# Designing a minibinder against a Bacteroidota/Chlorobiota endonuclease

How do you cover a patch of exposed leucines and aromatic rings when acidic and polar side chains run right alongside it? Burying the hydrocarbon is favorable, but each polar group that loses its water needs a new partner. That is the problem posed by this site on an endonuclease from the Bacteroidota/Chlorobiota group. Every structure and effect described here is a prediction, and none comes from a measurement.

Target sequence: MPYYVYITTNSSKTTLYVGITNDIPSRILEHGLNAGNPETFAGKYHCFNLLYYEEFQYVNDAIAREKEIKKWRRDKKEQLINSVNPEWRFLNKELGLYPFGDYADERNIKSRR

Starting design, a 92-residue minibinder: MSEKEKDEEVARLGEAIATNPDSTPEELYEAAKKVYERLEKLRSRGFKKPSLDRILEQVLERLKEILSKPPEESTEEEIRRALIIVYLLINQ

The predicted pose of the binder on its target:
């Protein structure tokens, strides 16, 4: 069963969240359920838009990688994202979650047309 | 109409109401109620896999919380988000 280290962002791309999961679609739905909850980082900063992920066979390798990326300054995280996703396209559609990120951002719900 | 088709239809209608900017608070609340009732039936029959079952339980609890209060005590964004998440969950 694969494990993933992933990076999400809010719709304005100002905040990055690094996480680990064995099921990215379900994890992003879970972040959406916590939207607006100040007790979680993803909820507080609305990081529901997937920018990047890496797959691992063993959870310990994924944990080590997640910890490494979390320590990085923003510009290094951006370099990683840019190496695979230079346009910073939200990958939610490829996971069957389109257009969830846009809907979950409170600034976009009423202006979605 | 099969139970799965009923689940998908209710989820689709909820998503349509949630993404329509002209939906009223009453329409959003009523959609949440219909979706909650269908999801309770889905939970009792079984769902797809453990990670999705966990999300199903979480969204049911959120909908239950919304429906336990008068409509004005929940934000429109909260209801719209829950409805959209149900639609995406059903279509996973």
């Amino acid at each position: 069963m694969p494990y993933y280290v992933y990076i999400t962002t809010n719709s304005s791309k100002t905040t990055l969240y690094v996480g680990i999961t064995n099921d990215i679609p379900s994890r992003i739905l879970e972040h959406g359920l916590n939207a607006g909850n100040p007790e979680t980082f993803a909820g507080k900063y609305h990081c529901f838009n997937l920018l990047y992920y890496e797959e691992f066979q063993y959870v310990n390798d994924a944990i080590a990688r997640e910890k490494e990326i979390k320590k990085w300054r923003r510009d290094k995280k951006e370099q990683l994202i840019n190496s695979v996703n230079p346009e910073w396209r939200f990958l939610n559609k490829e996971l069957g979650l389109y257009p969830f990120g846009d809907y979950a951002d409170e600034r976009n719900i009423k202006s979605r047309r | 109409m099969s139970e799965k088709e009923k689940d998908e239809e209710v989820a689709r209608l909820g998503e349509a109401i949630a993404t329509n900017p002209d939906s009223t608070p009453e329409e959003l609340y009523e959609a949440a109620k219909k979706v909650y009732e269908r999801l309770e039936k889905l939970r009792s029959r079984g769902f797809k896999k453990p990670s999705l079952d966990r999300i199903l339980e979480q969204v049911l609890e959120r909908l239950k919380e919304i429906l336990s209060k008068p409509p004005e005590e929940s934000t429109e964004e909260e209801i719209r988000r829950a409805l959209i998440i149900v639609y995406l969950l059903i279509n996973q």

The site consists mainly of a target helix carrying Ser26, Leu29, Glu30, Gly32 and Leu33, and a target loop carrying Leu97 and Phe100. The binder meets it mostly with helices 3 and 4. All mutations are in the binder, and each variant is made from, and compared with, the best design so far.

## 1. R62K and E77R

Binder Arg62, in helix 3, hydrogen-bonds to the backbone of target Leu33, while Glu77, in helix 4, lies against target Glu106. With both mutations, predicted affinity is about the same, and the starting design stays.

Arg77 forms a salt bridge with target Glu106, but Lys62 only grazes target Leu33. The gain and loss may cancel, or neither may matter much.

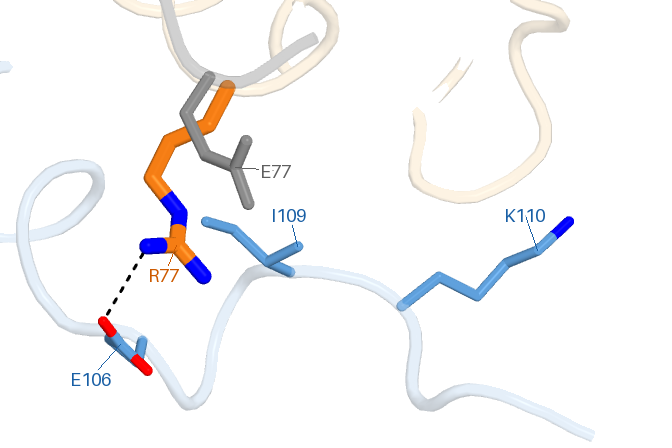
E77R, with the old side chain in gray, the new one in orange, and target Glu106, Ile109 and Lys110 in blue. Only one of the repeated predictions is pictured each time, with dashes for its possible hydrogen bonds; the text counts only contacts that most of the models share.

## 2. I55Y and Q92I

Ile55, in binder helix 3, rests on target Ser26 and Glu30. The binder's last residue, Gln92, hydrogen-bonds to the backbone of target Gly96. This variant is predicted to bind far worse and is dropped.

No reliable complex emerges. Tyrosine may be too bulky against the target helix, and an isoleucine side chain cannot hydrogen-bond, but the effects cannot be separated.

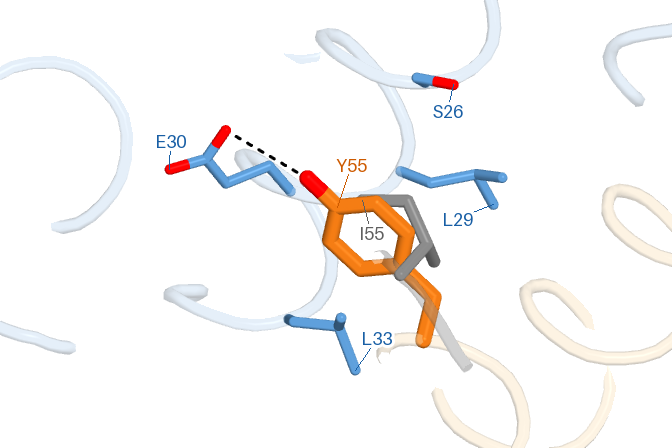
I55Y beside target Ser26, Leu29, Glu30 and Leu33.

## 3. Q58H and E77R

Binder Gln58, in helix 3, lies along target Glu30 and hydrogen-bonds to it; binder Glu77 touches target Glu106. The pair is predicted to impair binding severely and is not kept.

The binder's placement becomes uncertain. Since E77R is tolerated alongside R62K, suspicion falls on histidine, whose rigid ring may not reproduce glutamine's reach, although Q58H is not tested alone.

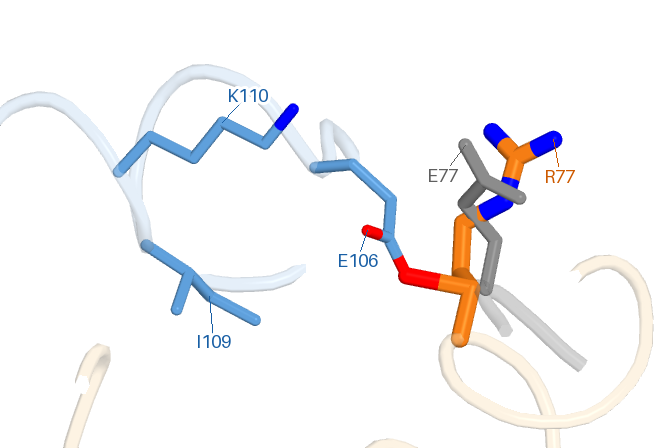
E77R with target Glu106, Ile109 and Lys110.

## 4. R54T and I85V

Arg54, in binder helix 3, only brushes target Ser26 and Glu30, whereas Ile85, in helix 4, nestles against target Gly32, Leu33 and Phe100. By the model, the variant is less likely to bind, so it is set aside.

There is no dependable structure to inspect. Valine could leave a gap in the hydrophobic contact, and threonine, a poorer helix former than arginine, could also contribute.

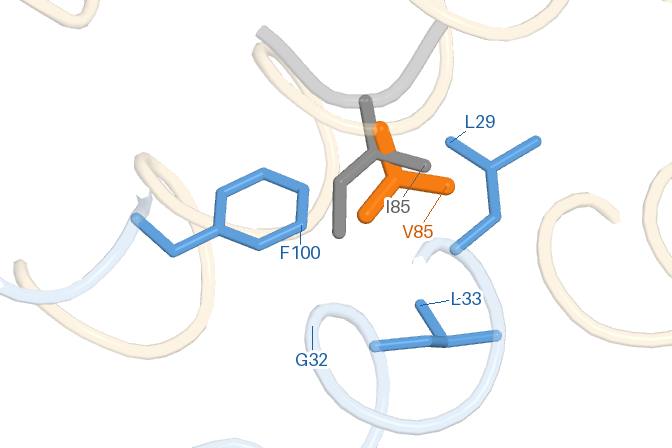
I85V among target Leu29, Gly32, Leu33 and Phe100.

## 5. E76N

Glu76, in binder helix 4, makes no lasting contact with the target. Changing it to asparagine leaves predicted binding essentially unchanged, and the starting design remains the best so far.

Asn76 finds no steady partner either, which probably explains why removing the charge matters so little. Binder Gln58 loses its packing against target Glu30 at no evident cost.

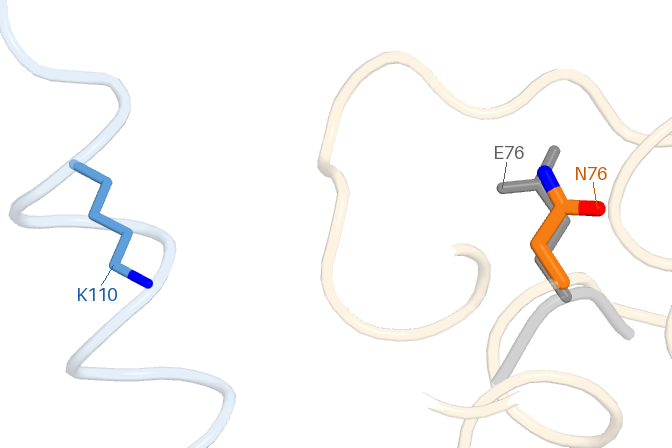
E76N and target Lys110.

## 6. E76R and L89F

Both positions are in binder helix 4, where Glu76 has no regular target partner and Leu89 just reaches target Leu29. Predicted affinity is much lower, and the mutations are discarded.

The model settles on no convincing arrangement. A phenyl ring might crowd target Leu29 or the binder's own core, but the charge reversal cannot be excluded as the cause.

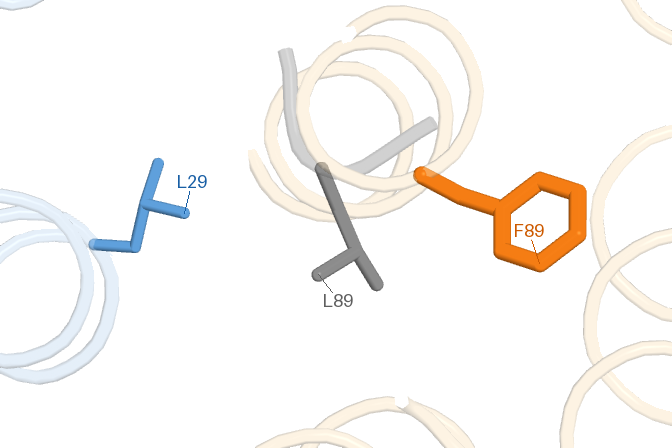
L89F near target Leu29, with the variant superimposed on the earlier design's pose.

## 7. L88R

Leu88, in binder helix 4, sits against target Leu29, Leu97 and Phe100. Arginine here is predicted to weaken binding greatly, so leucine stays.

Although the new complex is too uncertain to interpret, the chemistry suggests a reason. These neighbors are all hydrophobic and would offer little compensation for stripping water from a charged guanidinium group.

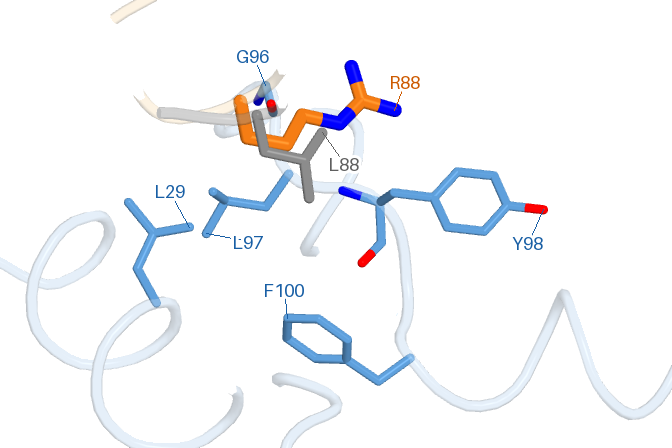
L88R with target Leu29, Gly96, Leu97, Tyr98 and Phe100.

## 8. R54H

Binder Arg54 has only glancing contact with target Ser26 and Glu30. The histidine variant is far less likely to bind, by the model, and is not carried forward.

It has no well-defined pose, and the old contacts do not explain so large an effect. Arginine may provide longer-range attraction to this acidic surface or help stabilize helix 3.

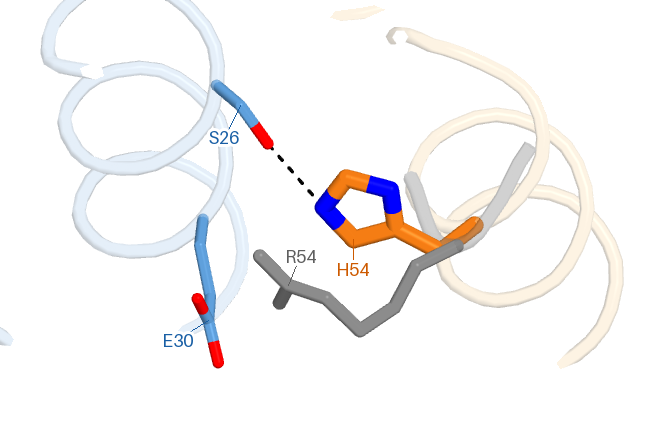
R54H next to target Ser26 and Glu30.

## 9. V59S

Val59, in binder helix 3, presses against target Leu33. With serine in its place, the design is predicted to bind much worse, and valine is retained.

The model cannot place this binder reliably. A plausible reason is that a hydroxyl group makes a poor neighbor for target Leu33, whose side chain offers it no hydrogen bond.

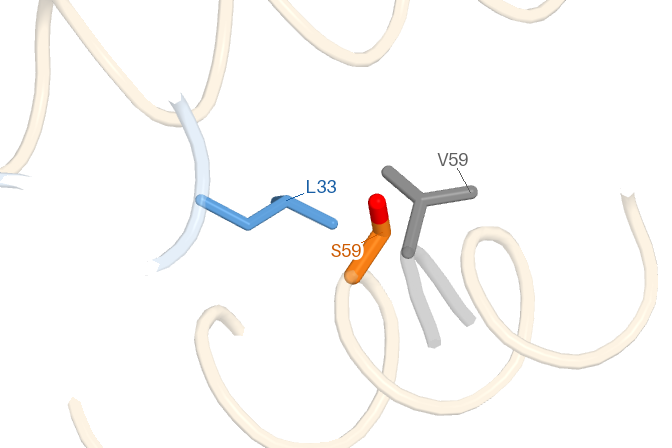
V59S facing target Leu33.

## 10. T19Y and I55Q

Thr19, in binder helix 1, touches target Tyr103, and binder Ile55 lies over target Ser26 and Glu30. Together the mutations are predicted to impair binding, and neither is kept.

The new contacts cannot be read with confidence. Position 55 may prefer a compact nonpolar residue to glutamine, though the larger ring at 19 could also be responsible.

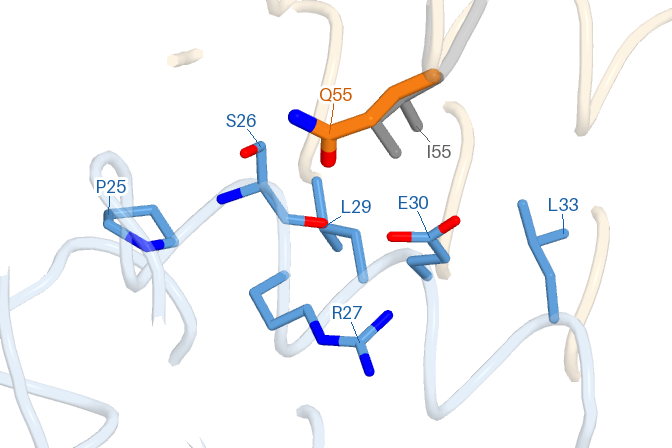
I55Q near target Ser26, Leu29, Glu30 and Leu33, with the variant overlaid on the earlier design's pose.

## 11. S51Y and R54K

Ser51, in a binder loop, touches and hydrogen-bonds to target Asp23, while binder Arg54 skims target Ser26 and Glu30. Predicted affinity is far lower, so the starting design stands.

No trustworthy pose results. Tyrosine carries its hydroxyl much farther out than serine and may not fit, and lysine keeps arginine's charge but not its shape. Either could matter.

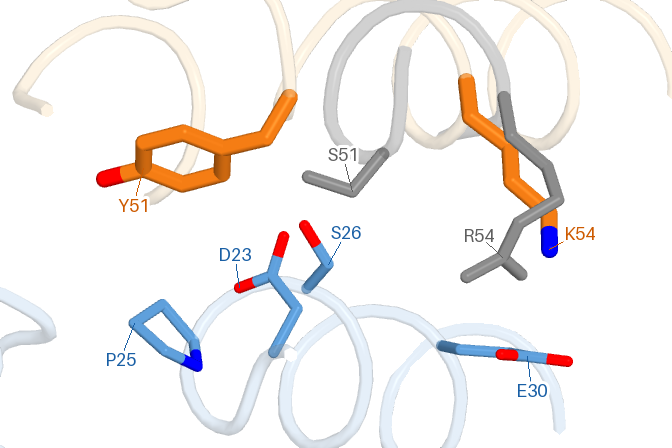
S51Y and R54K with target Asp23, Pro25, Ser26 and Glu30.

## 12. Q92V

Binder Gln92 ties the end of the chain to the backbone of target Gly96 through a hydrogen bond. Valine is predicted to weaken binding and is rejected.

The bound geometry is uncertain. Losing a polar side chain beside exposed target backbone is a reasonable explanation, and it also fits variant 2, which has isoleucine here.

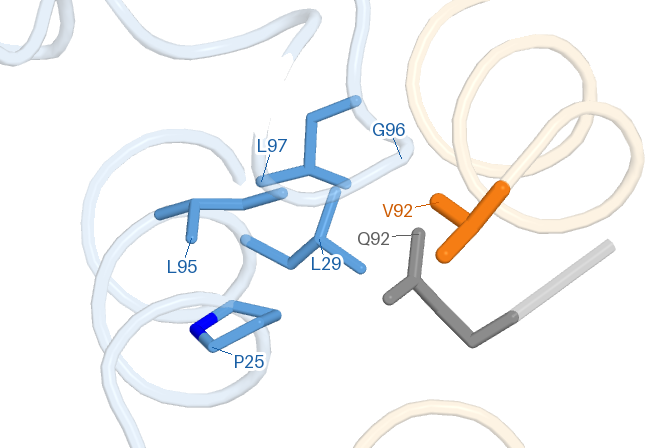
Q92V beside target Pro25, Leu29, Leu95, Gly96 and Leu97.

## 13. I55V

Binder Ile55 contacts Ser26 and Glu30 on the target helix. Shortening it by one carbon is predicted to improve binding, and this becomes the best design so far.

Val55 keeps those contacts and also meets target Leu29, while binder Gln92 gains a hydrogen bond to the backbone of target Leu95. A smaller nonpolar residue may let the helices sit closer, consistent with the poorer predictions for variants containing tyrosine or glutamine here.

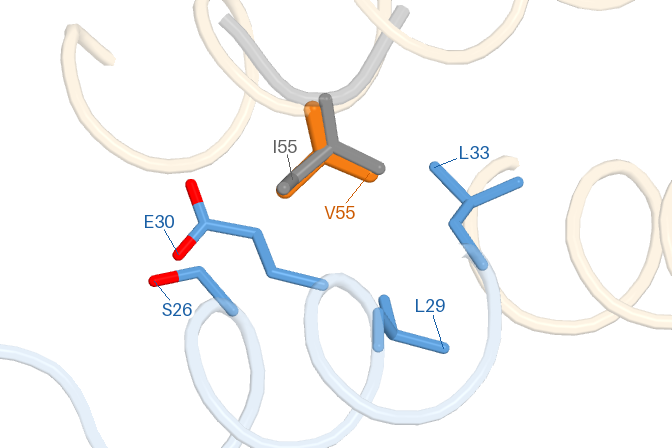
I55V against target Ser26, Leu29, Glu30 and Leu33.

## 14. A18G

Ala18, in binder helix 1, has no persistent target contact. Adding this mutation to the I55V design gives lower predicted affinity, so alanine stays.

Gly18 also makes no steady contact, but binder Thr19 leaves target Tyr103 and binder Gln92 loses its bond to target Leu95. Glycine may loosen helix 1 and disturb the interface indirectly.

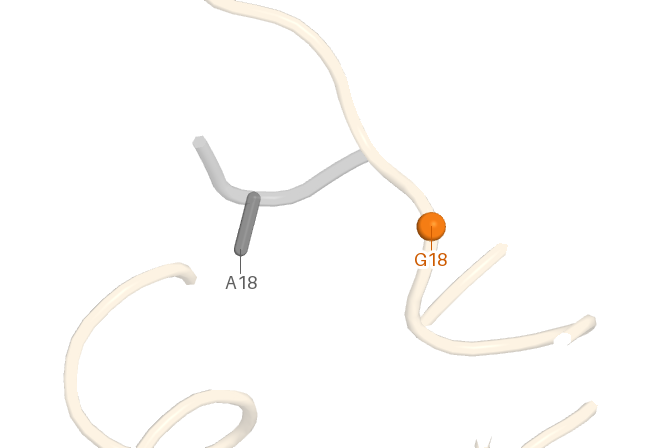
A18G, with the old binder overlaid on the new pose and no target residue near enough to draw.

## 15. V59A and A82V

Binder Val59 leans on target Leu33, while Ala82, in helix 4, has no stable contact with the target. The pair is predicted to strengthen binding greatly and joins I55V in the best design so far.

Ala59 still touches target Leu33, and Val82 now reaches it too. The binder shifts, with its Arg81 hydrogen-bonding to the backbone of target Gly32 and lying against target Phe48 and Phe100. Binder Lys49 and Ser51 lose their salt bridge and hydrogen bond to target Asp23, and binder Thr19 parts from target Tyr103.

Moving bulk from helix 3 to helix 4 may make a better socket for target Leu33, and alanine, unlike the earlier serine, keeps it nonpolar. Neither mutation can be credited alone.

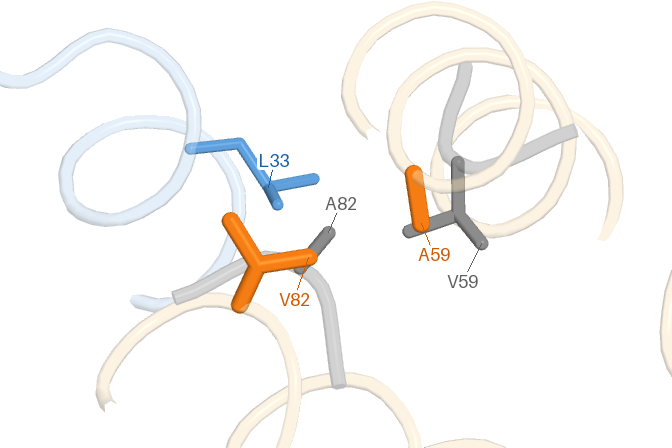
V59A and A82V around target Leu33.

## 16. Q58M

Binder Gln58 rests against target Glu30 and donates a hydrogen bond to it. With methionine, predicted affinity is higher, and the mutation is carried forward.

Met58 stretches across target Glu30, Leu33 and Asn34. Binder Arg54 also settles onto target Glu30, while binder Leu89 loses its packing with target Leu29. Broader coverage by a flexible nonpolar chain apparently outweighs the hydrogen bond, which may be worth little where water competes for it.

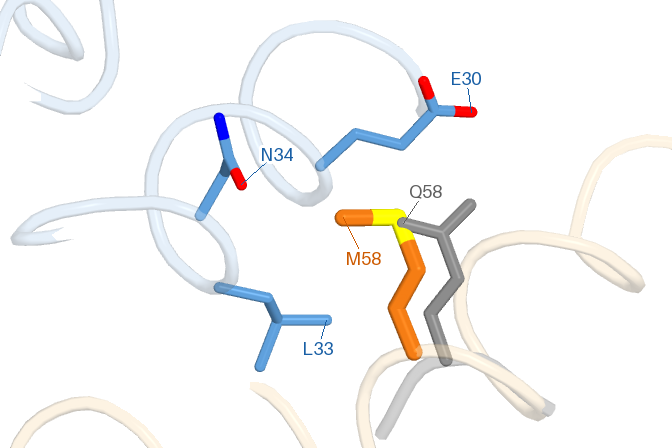
Q58M alongside target Glu30, Leu33 and Asn34.

## 17. I85G

In the best design so far, binder Ile85 fits among target Leu29, Gly32, Leu33 and Phe100. The glycine variant is predicted to bind far worse and is discarded.

Gly85 hardly reaches that patch, and the pose shifts. Binder Arg81 loses its bond to target Gly32, and binder Arg54 its packing with target Glu30. Binder Thr19, Ser51 and Arg80 pick up target Tyr103, Ser26 and Ile109, respectively, but these outlying contacts seem unable to replace a filled hydrophobic center. Glycine may also destabilize helix 4.

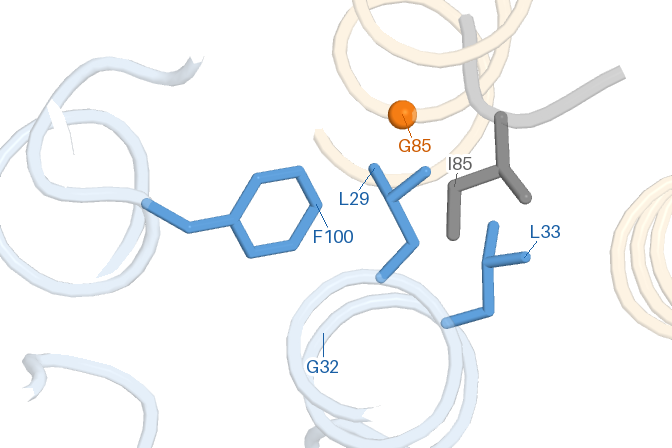
I85G with target Leu29, Gly32, Leu33 and Phe100.

## 18. L88M

Binder Leu88 now rests on target Leu97. By the model, methionine makes the design much less likely to bind, so leucine is kept.

Met88 touches target Leu29, Leu97, Tyr98 and Phe100, but the binder moves and its Ile84 loses target Pro99. The contacts alone do not explain the size of the drop. Leucine's branched shape may seat the helix better, even with fewer neighbors.

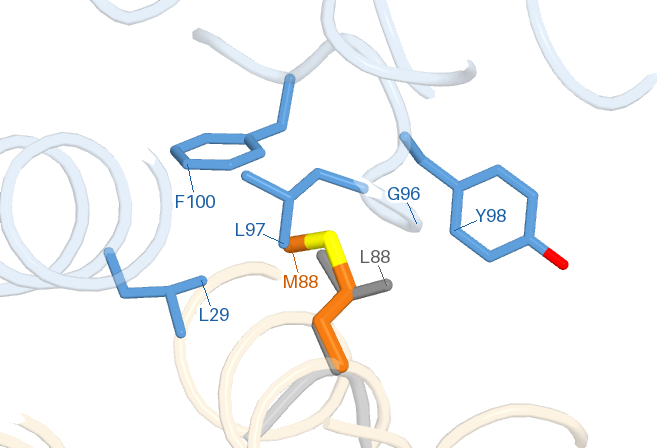
L88M near target Leu29, Leu97, Tyr98 and Phe100, with the old binder superimposed on the new pose.

## 19. A59F and R62M

In binder helix 3, Ala59 sits against target Leu33, which binder Arg62 now touches only lightly. These mutations are predicted to impair binding sharply and are not adopted.

No credible complex is obtained. Phenylalanine probably overfills the space beside target Leu33, although removing the charge at position 62 may contribute.

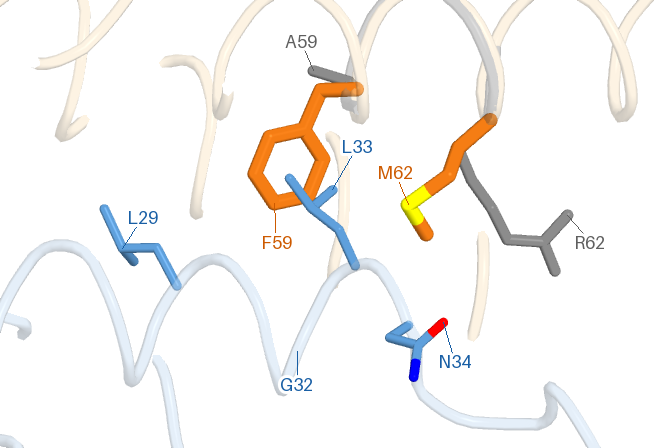
A59F and R62M near target Leu29, Gly32, Leu33 and Asn34, with the variant overlaid on the earlier design's pose.

## The best design and what this target wants

The best design overall is variant 16, carrying I55V, Q58M, V59A and A82V. It is predicted to bind far better than the start, and its interface is modelled with confidence.

Final sequence: MSEKEKDEEVARLGEAIATNPDSTPEELYEAAKKVYERLEKLRSRGFKKPSLDRVLEMALERLKEILSKPPEESTEEEIRRVLIIVYLLINQ

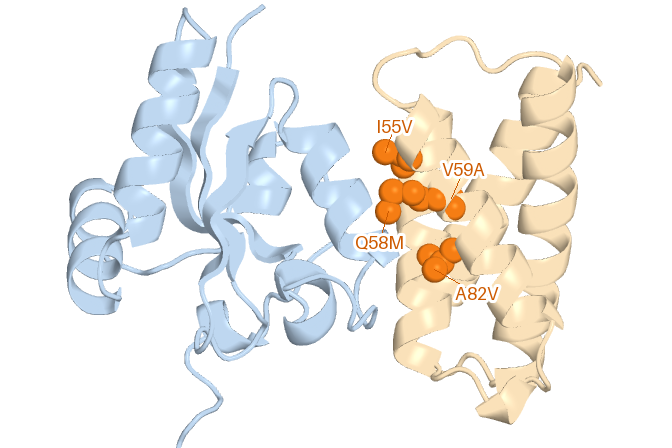
The whole final complex, with the target in pale blue, the binder in pale orange and side chains that differ from the start as orange spheres.

The predictions favor a closely fitted nonpolar surface around target Leu29, Leu33 and Phe100. On binder helix 3, that means compact Val55 against target Ser26 and Leu29, and long, flexible Met58 across target Glu30, Leu33 and Asn34. Small Ala59 and branched Val82 on the binder are favored as a pair around target Leu33.

On binder helix 4, the model prefers branched aliphatic side chains, with Ile85 filling the center and Leu88 on target Leu97. Binder Ile84 covers target Pro99 and Phe100, and binder Arg81 combines aromatic packing with a hydrogen bond to the target's Gly32 backbone, though neither position is tested by mutation. At the binder's rim, Arg54 and Gln92 appear worth keeping, even though the latter is not among the final contacts.

The predictions argue against a polar residue at binder position 59, arginine or methionine at 88, and glycine at helical positions 18 and 85. Large rings at 55 and 59 also look unfavorable, though that evidence comes only from paired mutations. Overall, the model favors a snug hydrophobic fit here, even at the price of hydrogen bonds and a salt bridge at the edge.